# Fitting a minibinder to a death-on-curing family toxin

A tyrosine sat on one of the target's helices, offering a partner both an aromatic ring to lean on and a hydroxyl for hydrogen bonding. Beside it lay a largely hydrophobic surface with charged residues around the rim. The target was a type II toxin-antitoxin system death-on-curing family toxin from Pseudomonadota, and the binder was an 81-residue helical miniprotein.

Target sequence: MERKLLQSTLARPRQISAYVRAPSIIDMAAAYTAEIVRNHPFIDGNKRTGFMAGVLFLEPNGYRFTASEEDAAQAVLGLAAGTLDEQGYAAFLRANASFL

Starting binder: QSFLEELDKIIKDKEELEKLKKAMKEFVEKLPFKDPKEKERMRKLLEAFVKEALKNGASALSIVAEIQQILKDIELVNAQN

Modelled complex:
């Protein structure tokens, strides 16, 4: 596998933002999680790391993530397994984040 | 023992260590919160993220890049509002 492909994958949130005018904060947070969970930029254990990256973007932008650890783990597991797509994960965040 | 002191034990490359410490401090300093309790809560989340990424084999420089990208996007969104 080419390192160039990995680097291109890590830049995905910026590329999506350029094409989709004014993507929502929720959509961007989901993209951060999905990039790490699906593209494995680290060697192992990307589910928790991807989840945290999404929240590190989400909460400074005025949202509070409110789901239980169990619900978050199930959603991230679905994203990792491919049974939940990025749009589905964004819907999970939208249902479980309160705008302050 | 602060989390930054724990990093000294994990990351032996002095330049990489200093870049990571700087990126973490800059992230928290530039967050758009005025309430220090919210900045502290986010600092703890950032520390947990860095700890988890290191445990999963991420390099310090890749973590720096990720932190810097997240902060850049926070600043872009905040500037639009």
């Amino acid at each position: 596998m080419e390192r160039k492909l990995l680097q291109s994958t890590l830049a995905r949130p910026r590329q999506i933002s350029a094409y989709v005018r004014a993507p929502s904060i929720i959509d961007m947070a989901a993209a951060y999680t999905a990039e790490i969970v699906r593209n494995h930029p680290f060697i192992d254990g990307n589910k928790r790391t991807g989840f945290m990256a999404g929240v590190l973007f989400l909460e400074p932008n005025g949202y509070r993530f409110t789901a239980s650890e169990e619900d978050a783990a199930q959603a991230v597991l679905g994203l990792a397994a491919g049974t939940l797509d990025e749009q589905g994960y964004a819907a999970f965040l939208r249902a479980n984040a309160s705008f302050l | 023992q602060s989390f930054l002191e724990e990093l000294d034990k994990i990351i032996k490359d002095k330049e990489e260590l200093e870049k990571l410490k700087k990126a973490m401090k800059e992230f928290v300093e530039k967050l758009p919160f005025k309430d220090p309790k919210e900045k502290e809560r986010m600092r703890k989340l950032l520390e947990a993220f860095v700890k988890e990424a290191l445990k999963n084999g991420a390099s310090a420089l890749s973590i720096v890049a990720e932190i810097q990208q997240i902060l850049k996007d926070i600043e872009l969104v905040n500037a639009q509002n």

The structures and outcomes described here are a model's predictions, plausible but untested by experiment.

The starting binder met the target mainly through its third and fourth helices, with its Asp73 hydrogen bonded to that tyrosine, the target's Tyr32. At each step a script applied mutations to the running best, the top design up to that point.

Step 1. The predicted affinity of the L46W/F49Y variant, set against the starting design, came out far behind. Both larger side chains on helix 3 kept their partners: Trp46 lay on the target's Leu56, and Tyr49 on its Thr49, Met52, Ala53 and Leu56. Elsewhere, the binder's Phe27, Met42 and Glu52 gave up some packing, so the added bulk may have disturbed the surrounding fit. The starting design remained the running best.

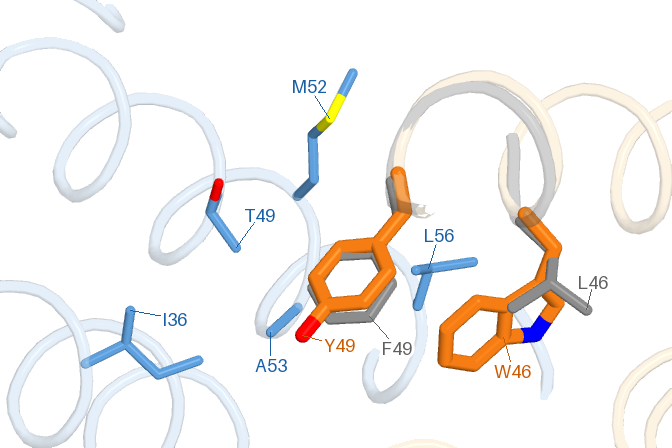
F49Y and L46W near the target's Thr49, Met52, Ala53 and Leu56, with old side chains in gray, new ones in orange and target residues in blue. Each close-up shows one of several predicted models, with close polar atoms joined by dashes; some don't hold up in repeat predictions, and the text doesn't count them.

Step 2. Introduced into the running best, L45K/E66R/Q69P produced a predicted gain in binding, and all three were carried forward. On helix 3, Lys45 traded leucine's hydrophobic contacts for a salt bridge with the target's Glu59. On helix 4, Glu66 had only grazed the target, whereas Arg66 paired with its Glu35 and rested on its Ile36. Pro69 kept the backbone hydrogen bond to the target's Tyr32. Matching positive charges to the acidic rim was a plausible explanation, though no mutation was tested alone.

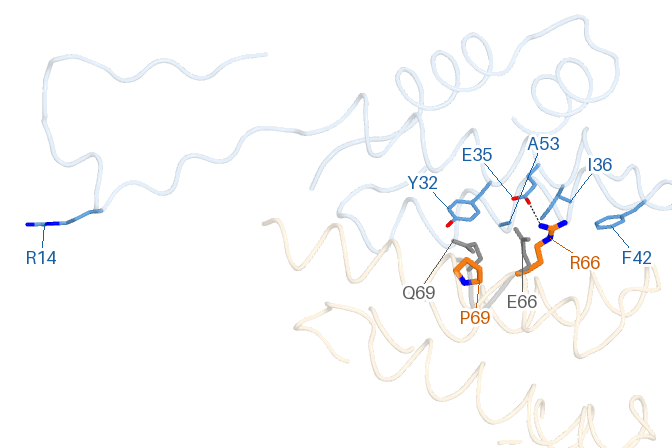
E66R and Q69P beside the target's Tyr32, Glu35 and Ile36.

Step 3. One would expect the F27M/E38D/M42H variant to bind much more weakly than the running best. Met27, on helix 2, made fuller contact with the target's Leu56, and Asp38 preserved the salt bridge to its Arg64. On helix 3, however, Met42 had spanned the target's Leu56, Glu59 and Pro60, and His42 retained only the proline. A rigid, polar ring probably covered this patch less well than a flexible methionine.

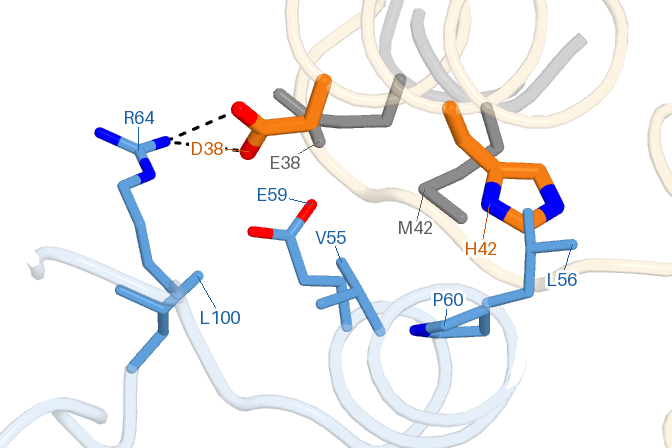
M42H and E38D with the target's Leu56, Glu59, Pro60 and Arg64.

Step 4. With R41Y/R66Y on the binder, predicted binding went down relative to the running best. Tyr41, on helix 3, offered the target's Glu59 a hydrogen bond where arginine had made a salt bridge. Tyr66 gave up the pairing with the target's Glu35 and settled against its Leu10, Ile36, Pro41 and Phe42. The broader packing apparently did not repay the lost charge interactions.

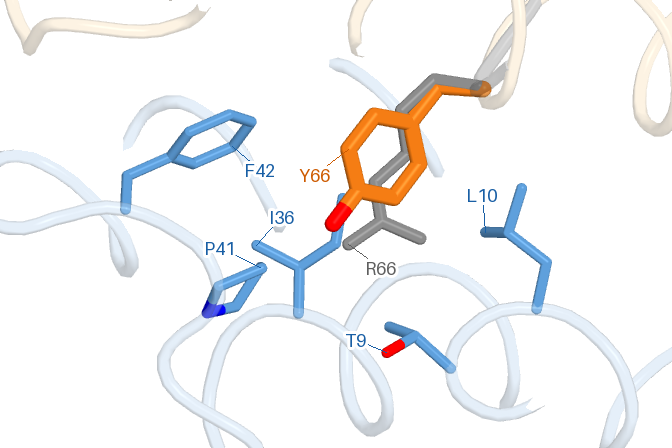
R66Y near the target's Leu10, Ile36, Pro41 and Phe42, with the old binder superimposed on the new pose.

Step 5. If P32G/E52K/I70F were made, the prediction went, the binder would bind far worse. The model could not place it reliably, leaving only the old contacts to reason from. The binder's Glu52 had lain against the target's Arg48, which might repel a lysine. Its Ile70 had nestled among the target's Tyr32, Ala53 and Phe57, where a ring might not fit. Glycine could also have loosened the binder's loop.

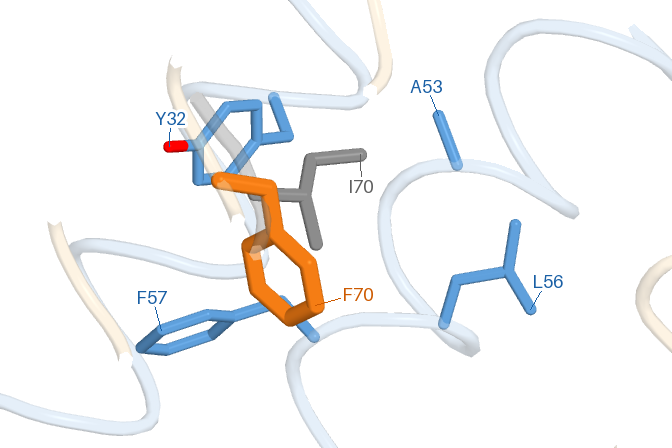
I70F overlaid on the earlier design's pose, among the target's Tyr32, Ala53, Leu56 and Phe57.

Step 6. The F33L/F49Y variant was judged beneficial for predicted binding and became the running best. In the binder's loop, Leu33 only brushed the target's Pro60, which phenylalanine had packed against. Tyr49 stayed on the target's Thr49, Met52 and Leu56 but no longer on Ala53. These contacts did not explain the gain. Because F49Y also appeared in step 1, the result cast suspicion on L46W for that loss, although the surrounding sequence had since changed.

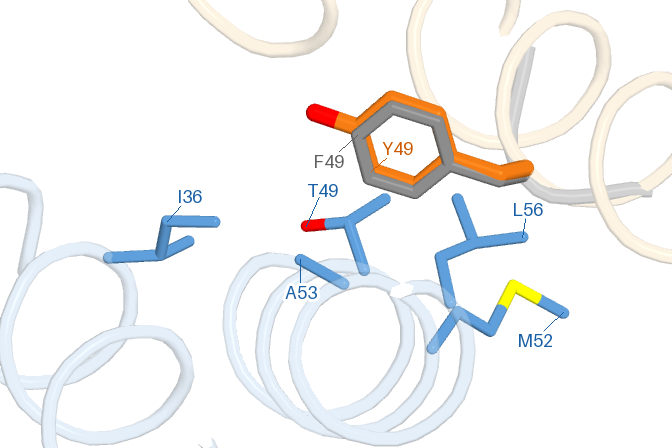
F49Y facing the target's Thr49, Met52, Ala53 and Leu56.

Step 7. Set against the running best, the modelled affinity of P32Y/K45R/E52D fell far short. The binder's Tyr32 found no lasting partner, while Arg45 kept the salt bridge to the target's Glu59. Asp52 still paired with the target's Arg48 but lost glutamate's packing on Thr49 and Met52, suggesting that length mattered as well as charge. The binder's Arg66 also lost its bridge to the target's Glu35.

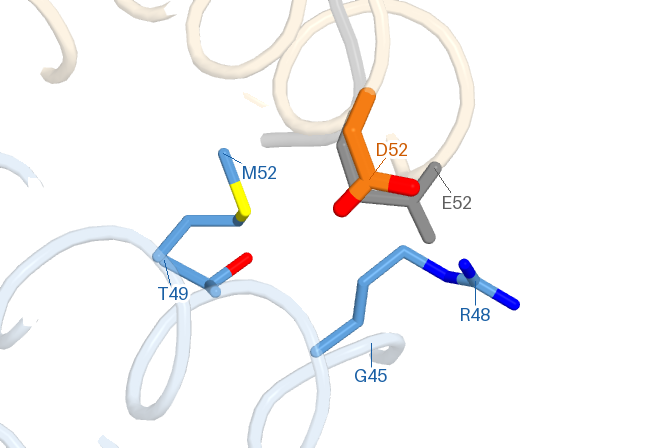
E52D next to the target's Arg48, Thr49 and Met52.

Step 8. Adding L46Y/P69A to the running best brought a computed loss in binding. Tyr46 sat on the target's Leu56 as leucine had, and Ala69 kept the hydrogen bond to the target's Tyr32, as expected of a contact made by the backbone. Some packing was even gained elsewhere, so the contacts left this loss unexplained.

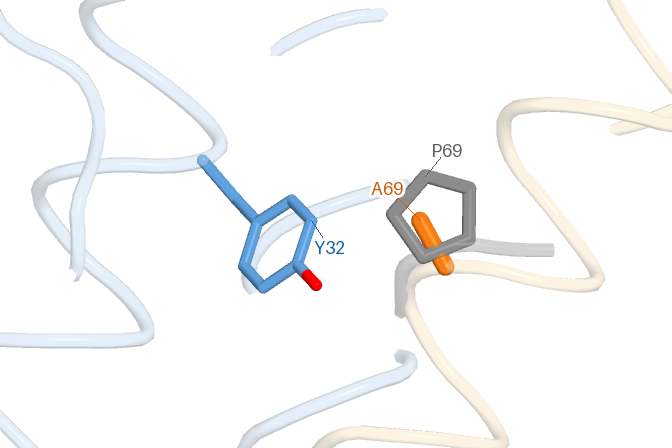
P69A beside the target's Tyr32.

Step 9. The L46V/N56W variant was expected to hold the target more weakly than the running best. The shorter Val46 scarcely reached the target's Leu56. Farther along helix 3, Trp56 kept asparagine's contact with the target's Gly45 and added its Asp44, while the binder's Met42 came off the target's Glu59. Extra contact at the edge may have been poor compensation for thinner packing in the middle.

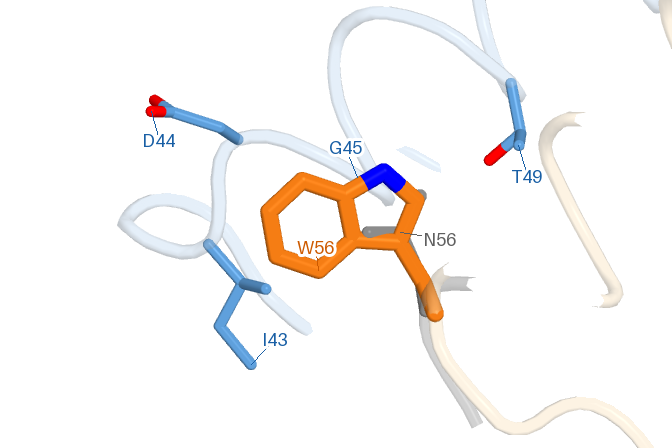
N56W by the target's Ile43, Asp44 and Gly45.

Step 10. L33W/D73Q on the binder sent predicted binding sharply down. Trp33 reached the target's Glu59 and Pro60, more than leucine had managed. On helix 4, Gln73 stayed against the target's Met28 and Phe57 and added Ile25, but lost aspartate's hydrogen bond to Tyr32. The binder's Ile74 also slipped off the target's Phe57. A short carboxylate may have suited this spot better than a longer amide.

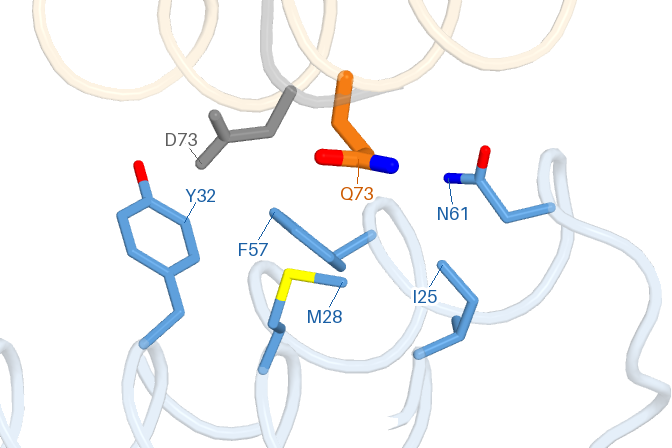
D73Q among the target's Ile25, Met28, Tyr32 and Phe57.

Step 11. With F27L/K45R/L46I, the binder was predicted to bind much worse, and no dependable complex emerged. Previously, the binder's Phe27 had skimmed the target's Leu56, Leu46 had packed against it, and Lys45 had engaged the target's Val55 and Glu59. Each mutation was chemically conservative, but together they may have reshaped the surface facing this target helix too much.

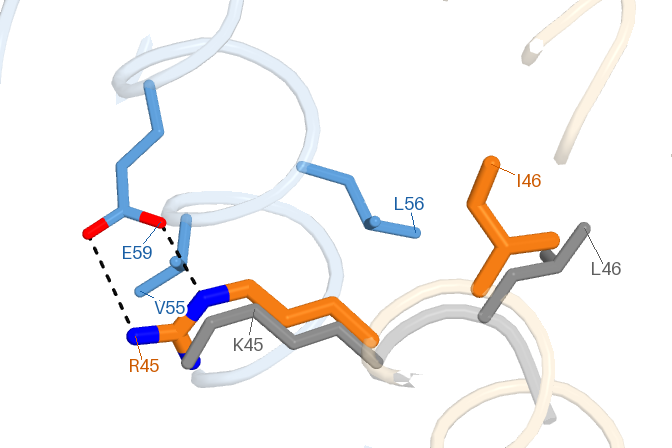
K45R and L46I with the target's Val55, Leu56 and Glu59.

Step 12. The computed verdict on R66L/D73N was strongly detrimental. Leu66 could not form arginine's salt bridge with the target's Glu35 and made only glancing contact with its Ile36 and Phe42. Asn73 kept the hydrogen bond to the target's Tyr32 and the packing on Phe57, but left Met28. Preserving that hydrogen bond was thus not enough to protect this variant.

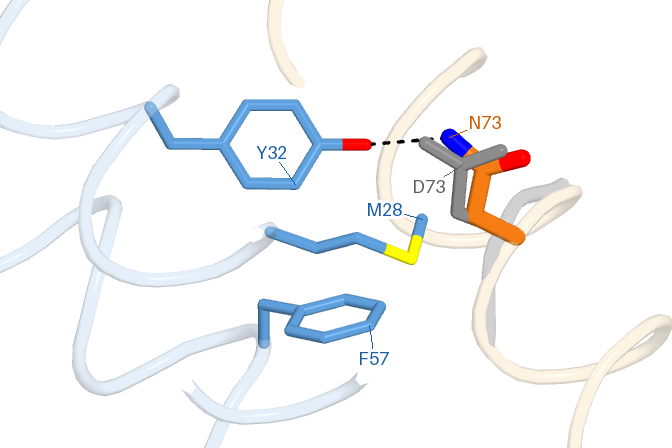
D73N alongside the target's Met28, Tyr32 and Phe57.

Step 13. In predicted affinity, R41H/D73R/V77A trailed the running best by a wide margin. His41 reduced the salt bridge with the target's Glu59 to a hydrogen bond. Arg73 kept the target's Phe57 but lost Met28 and Tyr32, and Ala77, on helix 4, hardly reached the Ile25 and Asn61 that valine had covered. The binder's Glu38 and Arg66 lost their salt bridges too, so the damage looked widespread.

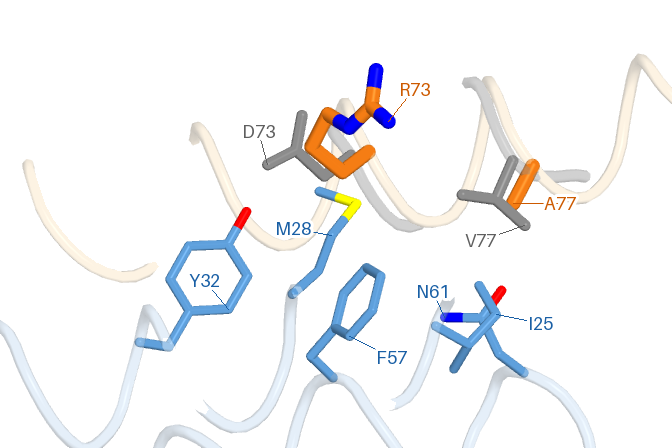
D73R and V77A near the target's Ile25, Met28, Tyr32, Phe57 and Asn61.

Step 14. Introducing E52I/N56S/D73A produced a large predicted loss in binding, with the binder's position left uncertain. Ile52 could not pair with the target's Arg48 as glutamate had, and Ala73 had no side-chain oxygen to offer the target's Tyr32. Ser56 shortened a side chain that had rested on the target's Gly45. Removing polar anchors from both helices was a likely cause.

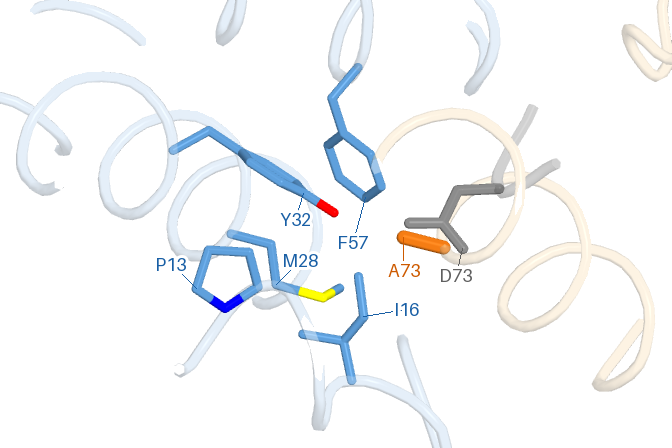
D73A with the target's Met28, Tyr32 and Phe57.

Step 15. One would expect L33M/L46F to bind less tightly than the running best. Met33 packed more fully on the target's Pro60, and Phe46 took over leucine's contact with its Leu56, but the binder's Ile70 lost touch with that same Leu56. As in steps 1 and 8, a ring at position 46 found no new partner, and here it may have crowded the interface.

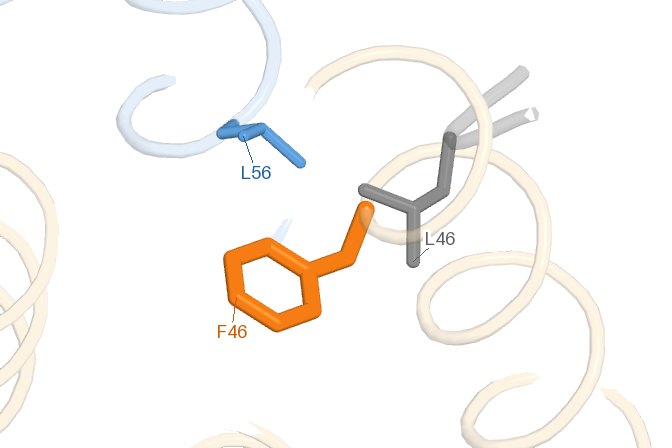
L46F against the target's Leu56.

Step 16. A48E/A53R/R66K on the binder left predicted binding about level, and the running best was kept. On helix 3, Glu48 remained as marginal to the target's Met52 as alanine had been, while Arg53 made firmer contact with the target's Thr49. Lys66 reproduced arginine's salt bridge to the target's Glu35 and its packing on Ile36, suggesting that either long, positive side chain could serve.

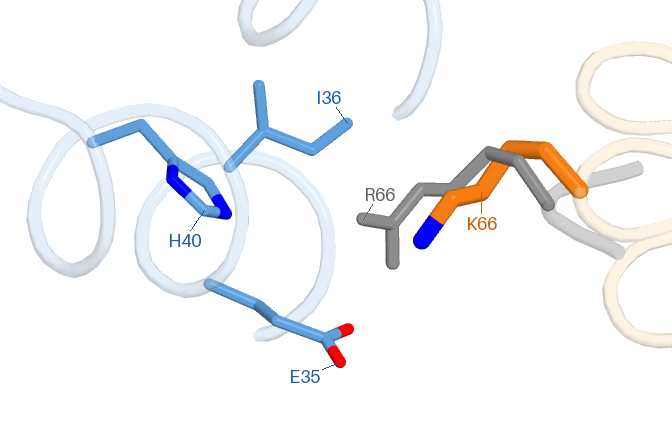
R66K beside the target's Glu35 and Ile36.

Step 17. If M42Q/E52R/D73N were made, the binder would be expected to bind far worse, and the model settled on no trustworthy arrangement. Gln42 put a polar group where methionine had covered the target's Leu56 and Pro60. Arg52 reversed the charge that had paired with the target's Arg48, and Asn73 removed the one beside its Tyr32. Any of these could have contributed.

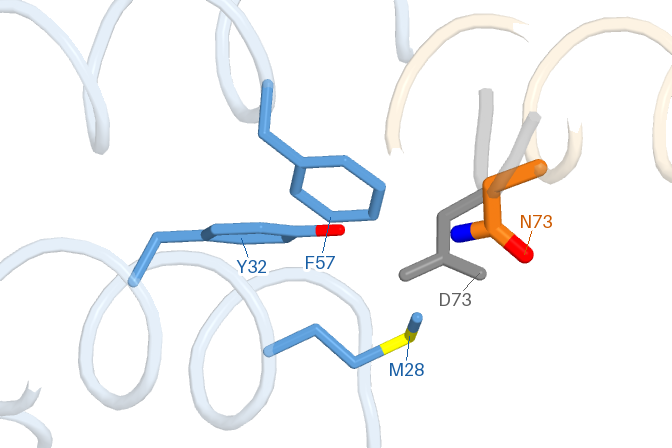
D73N overlaid on the earlier design's pose, near the target's Met28, Tyr32 and Phe57.

The best design overall was the one from step 6, carrying F33L/L45K/F49Y/E66R/Q69P. It was predicted to bind better than the starting design, and its interface was modelled with confidence.

Final binder: QSFLEELDKIIKDKEELEKLKKAMKEFVEKLPLKDPKEKERMRKKLEAYVKEALKNGASALSIVARIQPILKDIELVNAQN

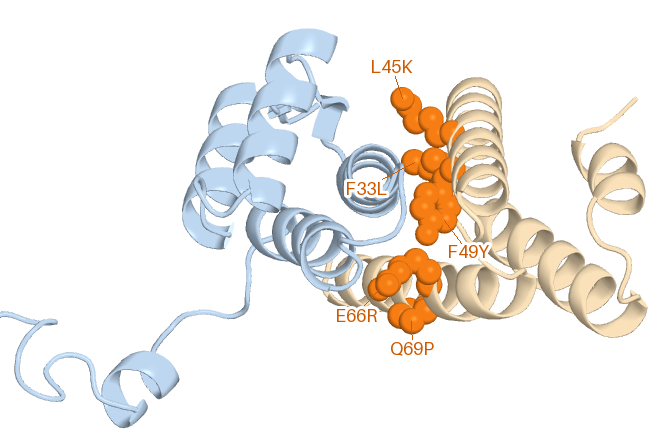
The whole final complex, with the target in pale blue, the binder in pale orange and side chains that differ from the start as orange spheres.

So what did this target want? Mutations always came in groups, making each preference an inference. At the center, the predictions favored close hydrophobic packing: the binder's Met42, Leu46 and Tyr49 around the target's Leu56, its Ile70 and Ile74 on the target's Phe57, and its Val77 on the target's Ile25. Every variant that replaced Leu46, whether with a ring or a beta-branched side chain, was predicted to bind more weakly.

Around the rim, the predictions favored complementary charges with enough reach. That meant Arg41 and Lys45 facing the target's Glu59, arginine or lysine at position 66 facing its Glu35, an acid at position 38 facing its Arg64, and Glu52 facing its Arg48. Beside the target's Tyr32, they favored the binder's Asp73, with a backbone hydrogen bond from position 69.

The clearest things to avoid were replacing the binder's Glu52 or Asp73, even conservatively, and putting a polar residue at position 42, all of which accompanied large predicted losses. The predictions also discouraged trading the salt bridges at positions 41 and 66 for uncharged contacts, or adding bulk simply to touch more of the target.